Client: The target is a HicA family toxin from a type II toxin-antitoxin system of Candidatus Marinimicrobia. Its sequence is: MSKRDKRLEEWKSNPKPVTNWGTVESDLIYYGFEIDKSGGGSHFQISHHLLIDQGGYGANGEFTIAVKNGRTIKRWALADIVQAIELIERKQNETE

The starting binder is a nanobody of 125 residues: QVQLVESGGGSVQAGGSLRLSCAASGSSRPLIIMGWFRQAPGKEREGVAALNSGDGSTYYADSVKGRFTVSLDNAKNTVYLQMNSLKPEDTALYYCAAVYGPLLKPLARGLYKYWGQGTQVTVSA

Where does it sit?

Consultant: It is modelled against target I29 to E34, H49 and L50, and the C-terminal stretch from Q92 to E96. Its CDR3 loop supplies most of the contacts, with help from CDR1. Numbering is sequential along each chain and follows no antibody scheme. All structures and outcomes here are computed, with no experimental confirmation.

Client: Could you say whether L103K in the binder is a favourable change for binding?

Consultant: No, it is predicted to be strongly unfavourable. L103 in CDR3 only grazes target Q92, yet with lysine there the binder has no reliable placement. So slight a contact does not explain the loss, though leucine may support the loop's shape.

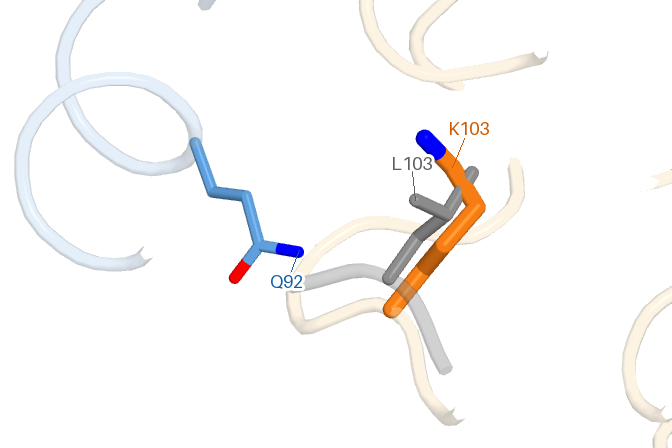
L103K beside target Q92, with the old side chain gray, the new one orange and the target's residues blue. Each close-up shows one of several predicted models, with close polar atoms joined by dashes; the text follows the consensus of the predictions, so the two can differ.

Client: What happens to binding in the N52D, L104R, A108S variant?

Consultant: It likely stays put, so the starting design remains. In CDR3, R104 keeps leucine's packing and backbone hydrogen bond with target Q92 and adds a salt bridge to E89, without net benefit in this combination. Binder position 52 in CDR2 still makes no steady contact, and 108 still only brushes target T95 and E96.

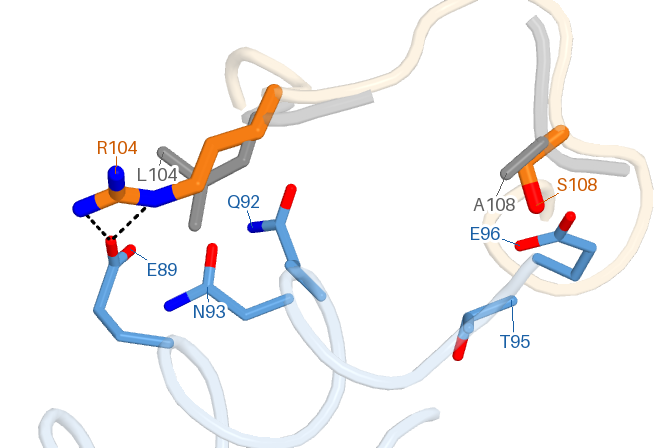
L104R and A108S with target E89, Q92, T95 and E96.

Client: Evaluate G54D: better binder, worse binder, or equivalent?

Consultant: A better binder, by prediction, and now the best design so far. Glycine at this CDR2 position has no steady contact, whereas aspartate hydrogen-bonds to target Y30. Binder P102 also gains packing against target Y31. The added side chain plausibly gives CDR2 a foothold beside these tyrosines.

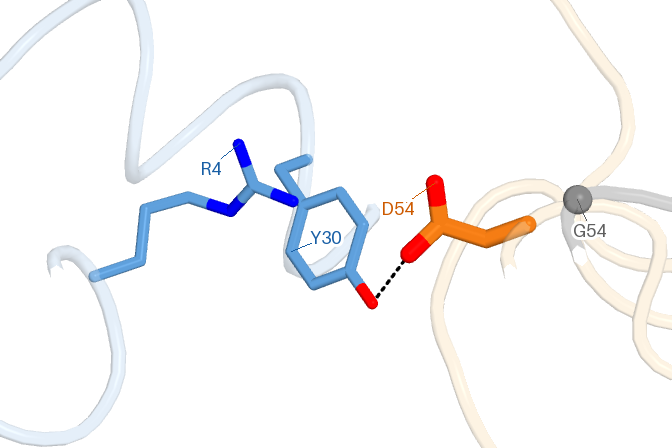
G54D with target R4 and Y30.

Client: Is K113V a favourable change?

Consultant: It is predicted to be neutral and is not kept. Valine in CDR3 still rests against target H49 but loses lysine's salt bridge to E34, and binder L111 loses its contacts with target H49 and L50. New contacts from binder R29, D54 and P102 may compensate.

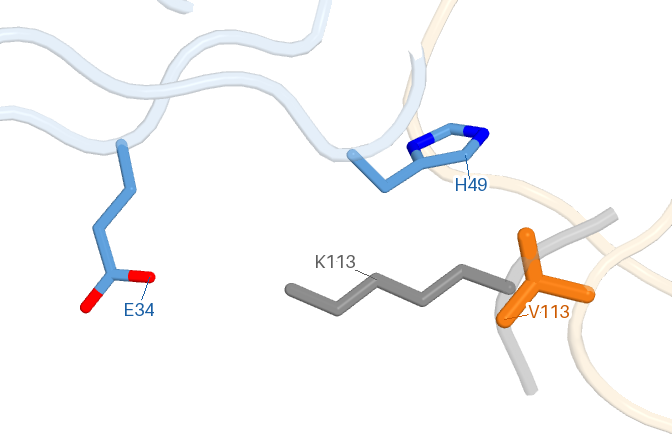
K113V with target E34 and H49.

Client: What happens to binding with R29Q, I33T and A108V?

Consultant: It likely goes up, and all three are carried forward. In CDR1, Q29 keeps the hydrogen bond to the backbone of target F33, loses the one to I29, and lies against I29 and E34. Binder position 33 has no steady contact either way. V108 packs against target T95 and E96, which alanine hardly reaches. Binder Y100 also settles onto target G32 and E34, and binder D54 onto target Y30. Closer packing may explain the gain, but no single replacement can take the credit.

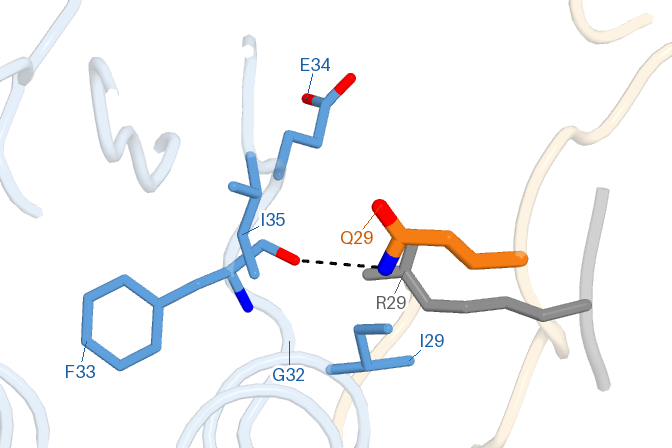
R29Q with target I29, F33 and E34.

Client: Evaluate L111Y, Y112T and Y114K together: better, worse, or equivalent?

Consultant: A far worse binder in the prediction, with no dependable pose. In CDR3, L111 nestles among target L50, Q92 and T95, and its backbone hydrogen-bonds to H49. Binder Y112 and Y114 only skim the target. Tyrosine may be too bulky at 111, or losing the two aromatics may unsettle the loop.

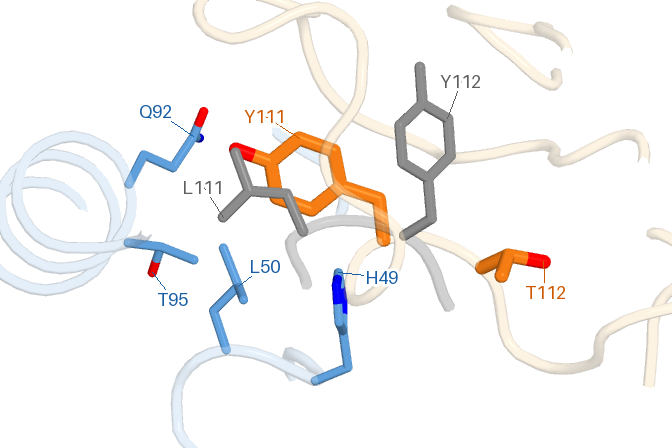
L111Y and Y112T laid onto the earlier design's pose, with target H49, L50, Q92 and T95.

Client: Could you say whether Y100W, L104N and V108Q are favourable together?

Consultant: No, they are expected to be very unfavourable. All three CDR3 positions provide packing: Y100 against target G32 and E34, L104 against target Q92, and V108 against target T95 and E96. The variant cannot be placed reliably. A larger ring and two polar amides may fit these surfaces poorly.

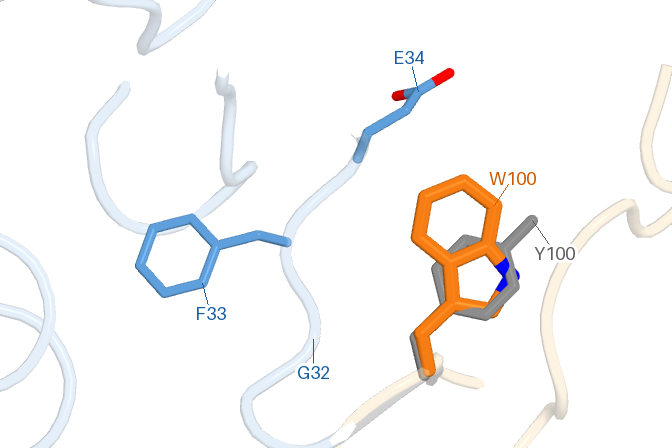
Y100W with target G32, F33 and E34.

Client: What happens to binding in the V99Q, Y100K, Y112K variant?

Consultant: It likely drops sharply, and no clear pose emerges. Binder V99 and Y112 only graze target H49, while the ring of binder Y100 covers target G32 and E34. Losing that ring could matter, as could adding two positive charges to CDR3.

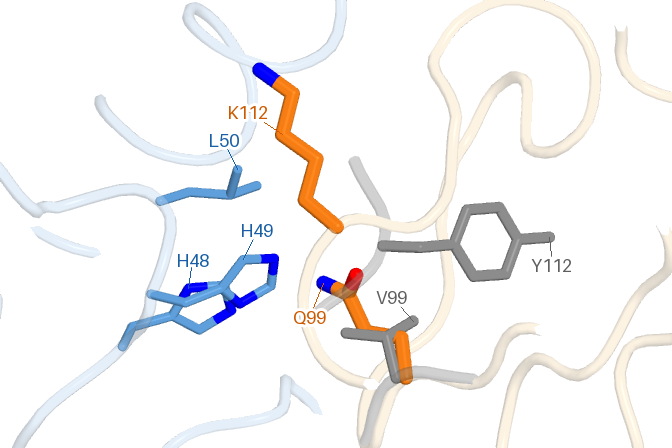
Y112K and V99Q laid onto the earlier design's pose, with target H48, H49 and L50.

Client: Evaluate Q29I, V108F and Y114F: better, worse, or equivalent?

Consultant: Much worse, as modelled, with no trustworthy placement. Isoleucine lacks the amide with which binder Q29 probably bonds to the backbone of target F33. Phenylalanine at 108 may crowd target T95 and E96, where valine fits. Binder Y114 hardly reaches target E34, but the three effects cannot be separated.

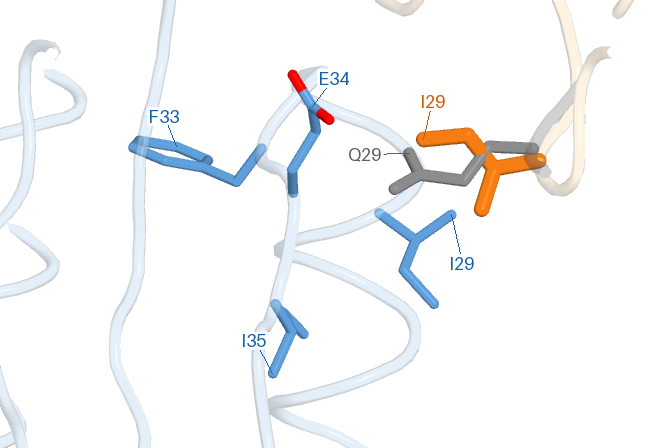
Q29I with target I29, F33 and E34.

Client: Is K105R favourable for binding?

Consultant: No, it is predicted to be strongly unfavourable. K105 in CDR3 hydrogen-bonds to the backbone of target Q92, N93 and T95 and lies against N93. Arginine does the same, so the contacts do not explain the drop. Lysine's compact charged tip may be a better match for the carbonyls exposed where this helix ends.

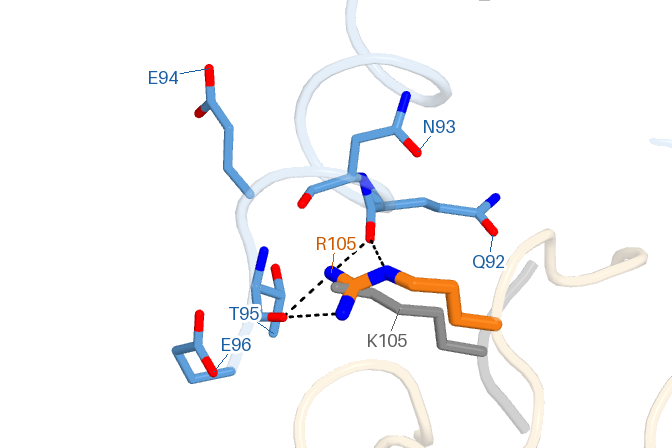
K105R with target Q92 through E96.

Client: What happens to binding with V99A, L104I and Y114F?

Consultant: It likely goes up, making this the best design so far. I104 keeps leucine's packing and backbone hydrogen bond with target Q92 and adds packing against E89. Binder A99 and F114 give up faint contacts with target H49 and E34, respectively. Isoleucine's branching may suit the helix surface, although the other two replacements could contribute through loop shape.

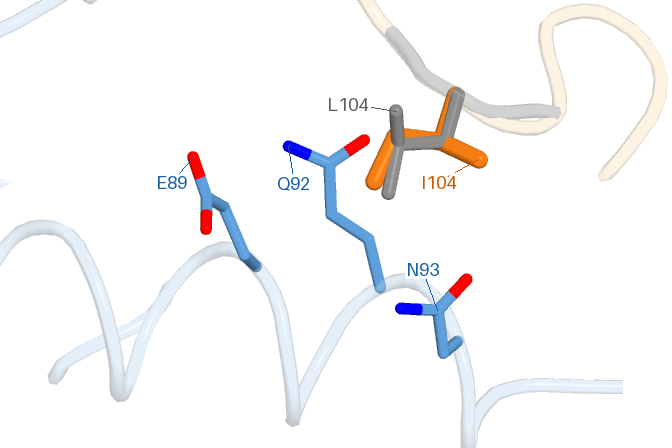
L104I with target E89, Q92 and N93.

Client: Evaluate Q29R, M34L and D54G: better, worse, or equivalent?

Consultant: A worse binder, by prediction. R29 regains a hydrogen bond to the backbone of target I29, and binder position 34 in CDR1 has no steady contact before or after. G54 loses aspartate's packing against target Y30. That loss is a plausible cause, given the earlier gain from G54D alone.

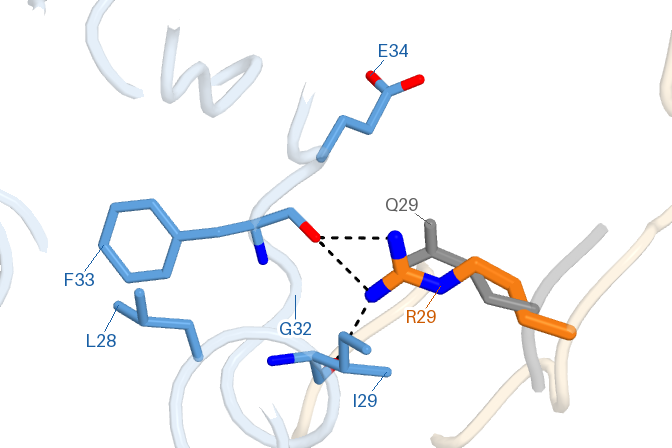
Q29R with target I29, F33 and E34.

Client: Could you say whether Q29R, D54E and L111Y make a favourable combination?

Consultant: No, the prediction is very unfavourable, with no settled pose. Larger side chains replace Q29 beside target I29 and F33, D54 beside target Y30, and L111 beside target L50. Both variants containing L111Y fare very poorly, which suggests crowding there, though neither isolates it.

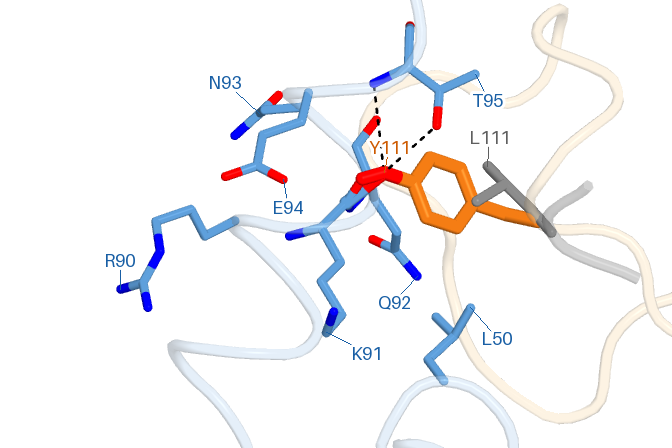
L111Y with target L50, Q92 and T95.

Client: What happens to binding in the P102I, I104K, K105H variant?

Consultant: It likely falls a long way. I102 in CDR3 stays against target Y30 and gains a backbone hydrogen bond to it, but loses proline's packing with Y31. K104 adds a salt bridge to target E89. H105 touches target Q92 and hydrogen-bonds to N93, but lacks lysine's bonds to the backbone of N93 and T95. Binder Q29 also loses its packing with target I29. Given K105R, losing the lysine is a reasonable suspect.

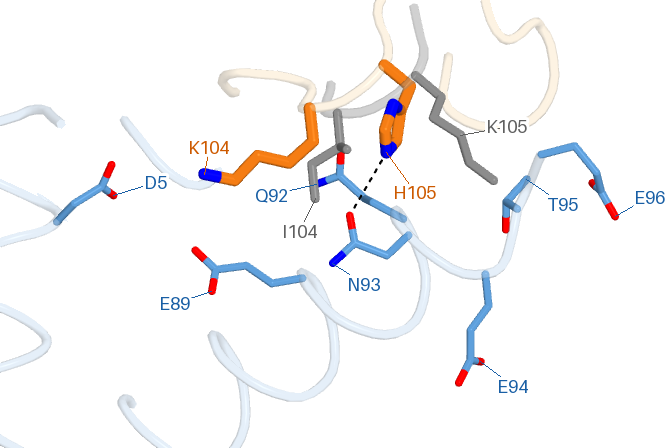
I104K and K105H with target E89, Q92, N93 and T95.

Client: Evaluate Y112I: better, worse, or equivalent?

Consultant: Equivalent, as modelled, so Y112 stays. Either side chain only brushes target H49, which suggests the ring is dispensable. Binder I104 loses its packing against target E89 at no evident cost.

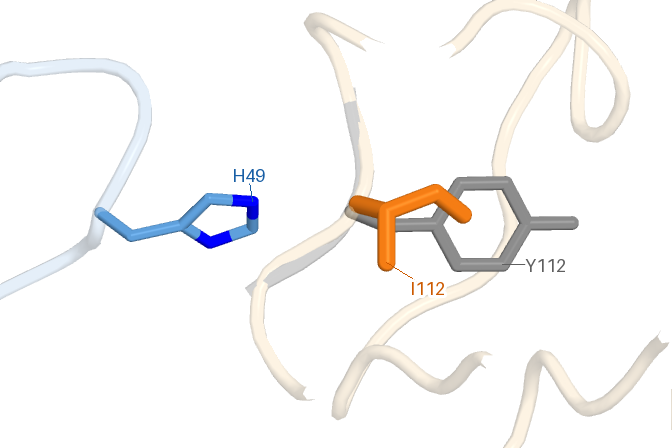
Y112I with target H49.

Client: Are I104Q, K105Y and K113N favourable together?

Consultant: No, they are predicted to be highly unfavourable, leaving no reliable pose. They replace the isoleucine lying against target E89 and Q92, the lysine bonded to the backbone of N93 and T95, and the lysine paired with E34. Since K113V is tolerated and K105R is not, position 105 is the likelier of the two lysines to matter.

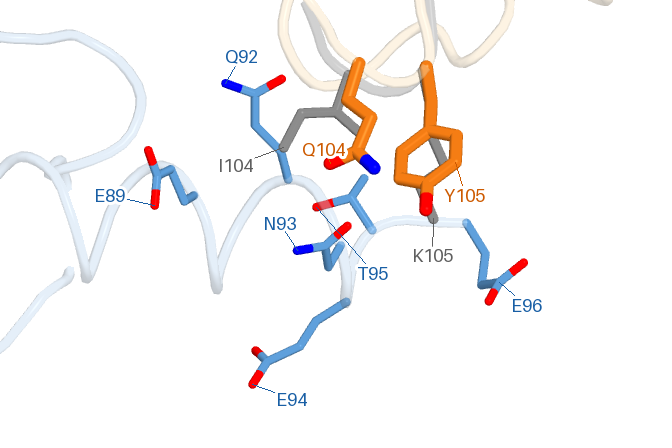
K105Y and I104Q laid onto the earlier design's pose, with target E89, Q92, N93 and T95.

Client: What happens to binding with Y100G, I104L and Y112W?

Consultant: It likely goes down steeply. G100 only skims the target where tyrosine covers G32 and E34. L104 keeps isoleucine's contacts, and W112 remains at the fringe of target H49. Binder P30 gains packing with target I29, while binder L111 loses it with target L50. The missing ring at 100 is the most plausible cause, though it is not isolated.

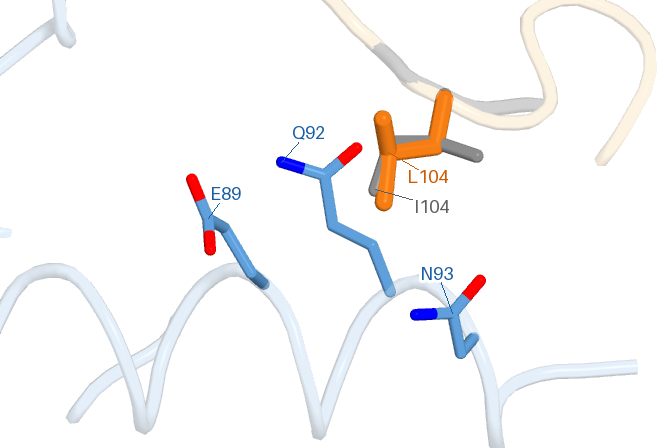
I104L with target E89, Q92 and N93.

Client: Which design is best overall?

Consultant: The one carrying R29Q, I33T, G54D, V99A, L104I, A108V and Y114F. It is predicted to bind far better than the start, with a confidently modelled interface. Its sequence is: QVQLVESGGGSVQAGGSLRLSCAASGSSQPLITMGWFRQAPGKEREGVAALNSDDGSTYYADSVKGRFTVSLDNAKNTVYLQMNSLKPEDTALYYCAAAYGPLIKPLVRGLYKFWGQGTQVTVSA

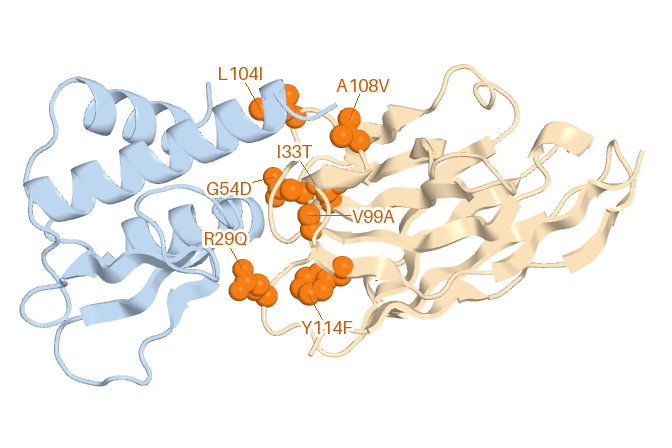
The whole final complex, with the target pale blue, the binder pale orange and the side chains that differ from the start as orange spheres.

Client: What does this target want from a binder?

Consultant: Along target I29 to E34, the predictions favour a hydrogen-bond donor such as glutamine at binder position 29, aspartate at 54 beside target Y30, a tyrosine ring at 100 over target G32 and E34, and proline at 102 against target Y30 and Y31.

At the target's C-terminal end, they favour lysine at binder position 105 to bond with the backbone, surrounded by moderately sized aliphatic side chains: I104, V108 and L111, which also reaches target H49 and L50. The clearest evidence is for D54 and K105, since each position is changed alone; the other preferences rest on combined replacements.

Binder positions 112 and 113 tolerate isoleucine and valine, respectively, and neither variant with a salt bridge to target E89 improves. The predictions argue against replacing K105, even with arginine, and against lysine at 103. More tentatively, they disfavour removing the ring at 100 or putting bulky aromatics at 108 and 111.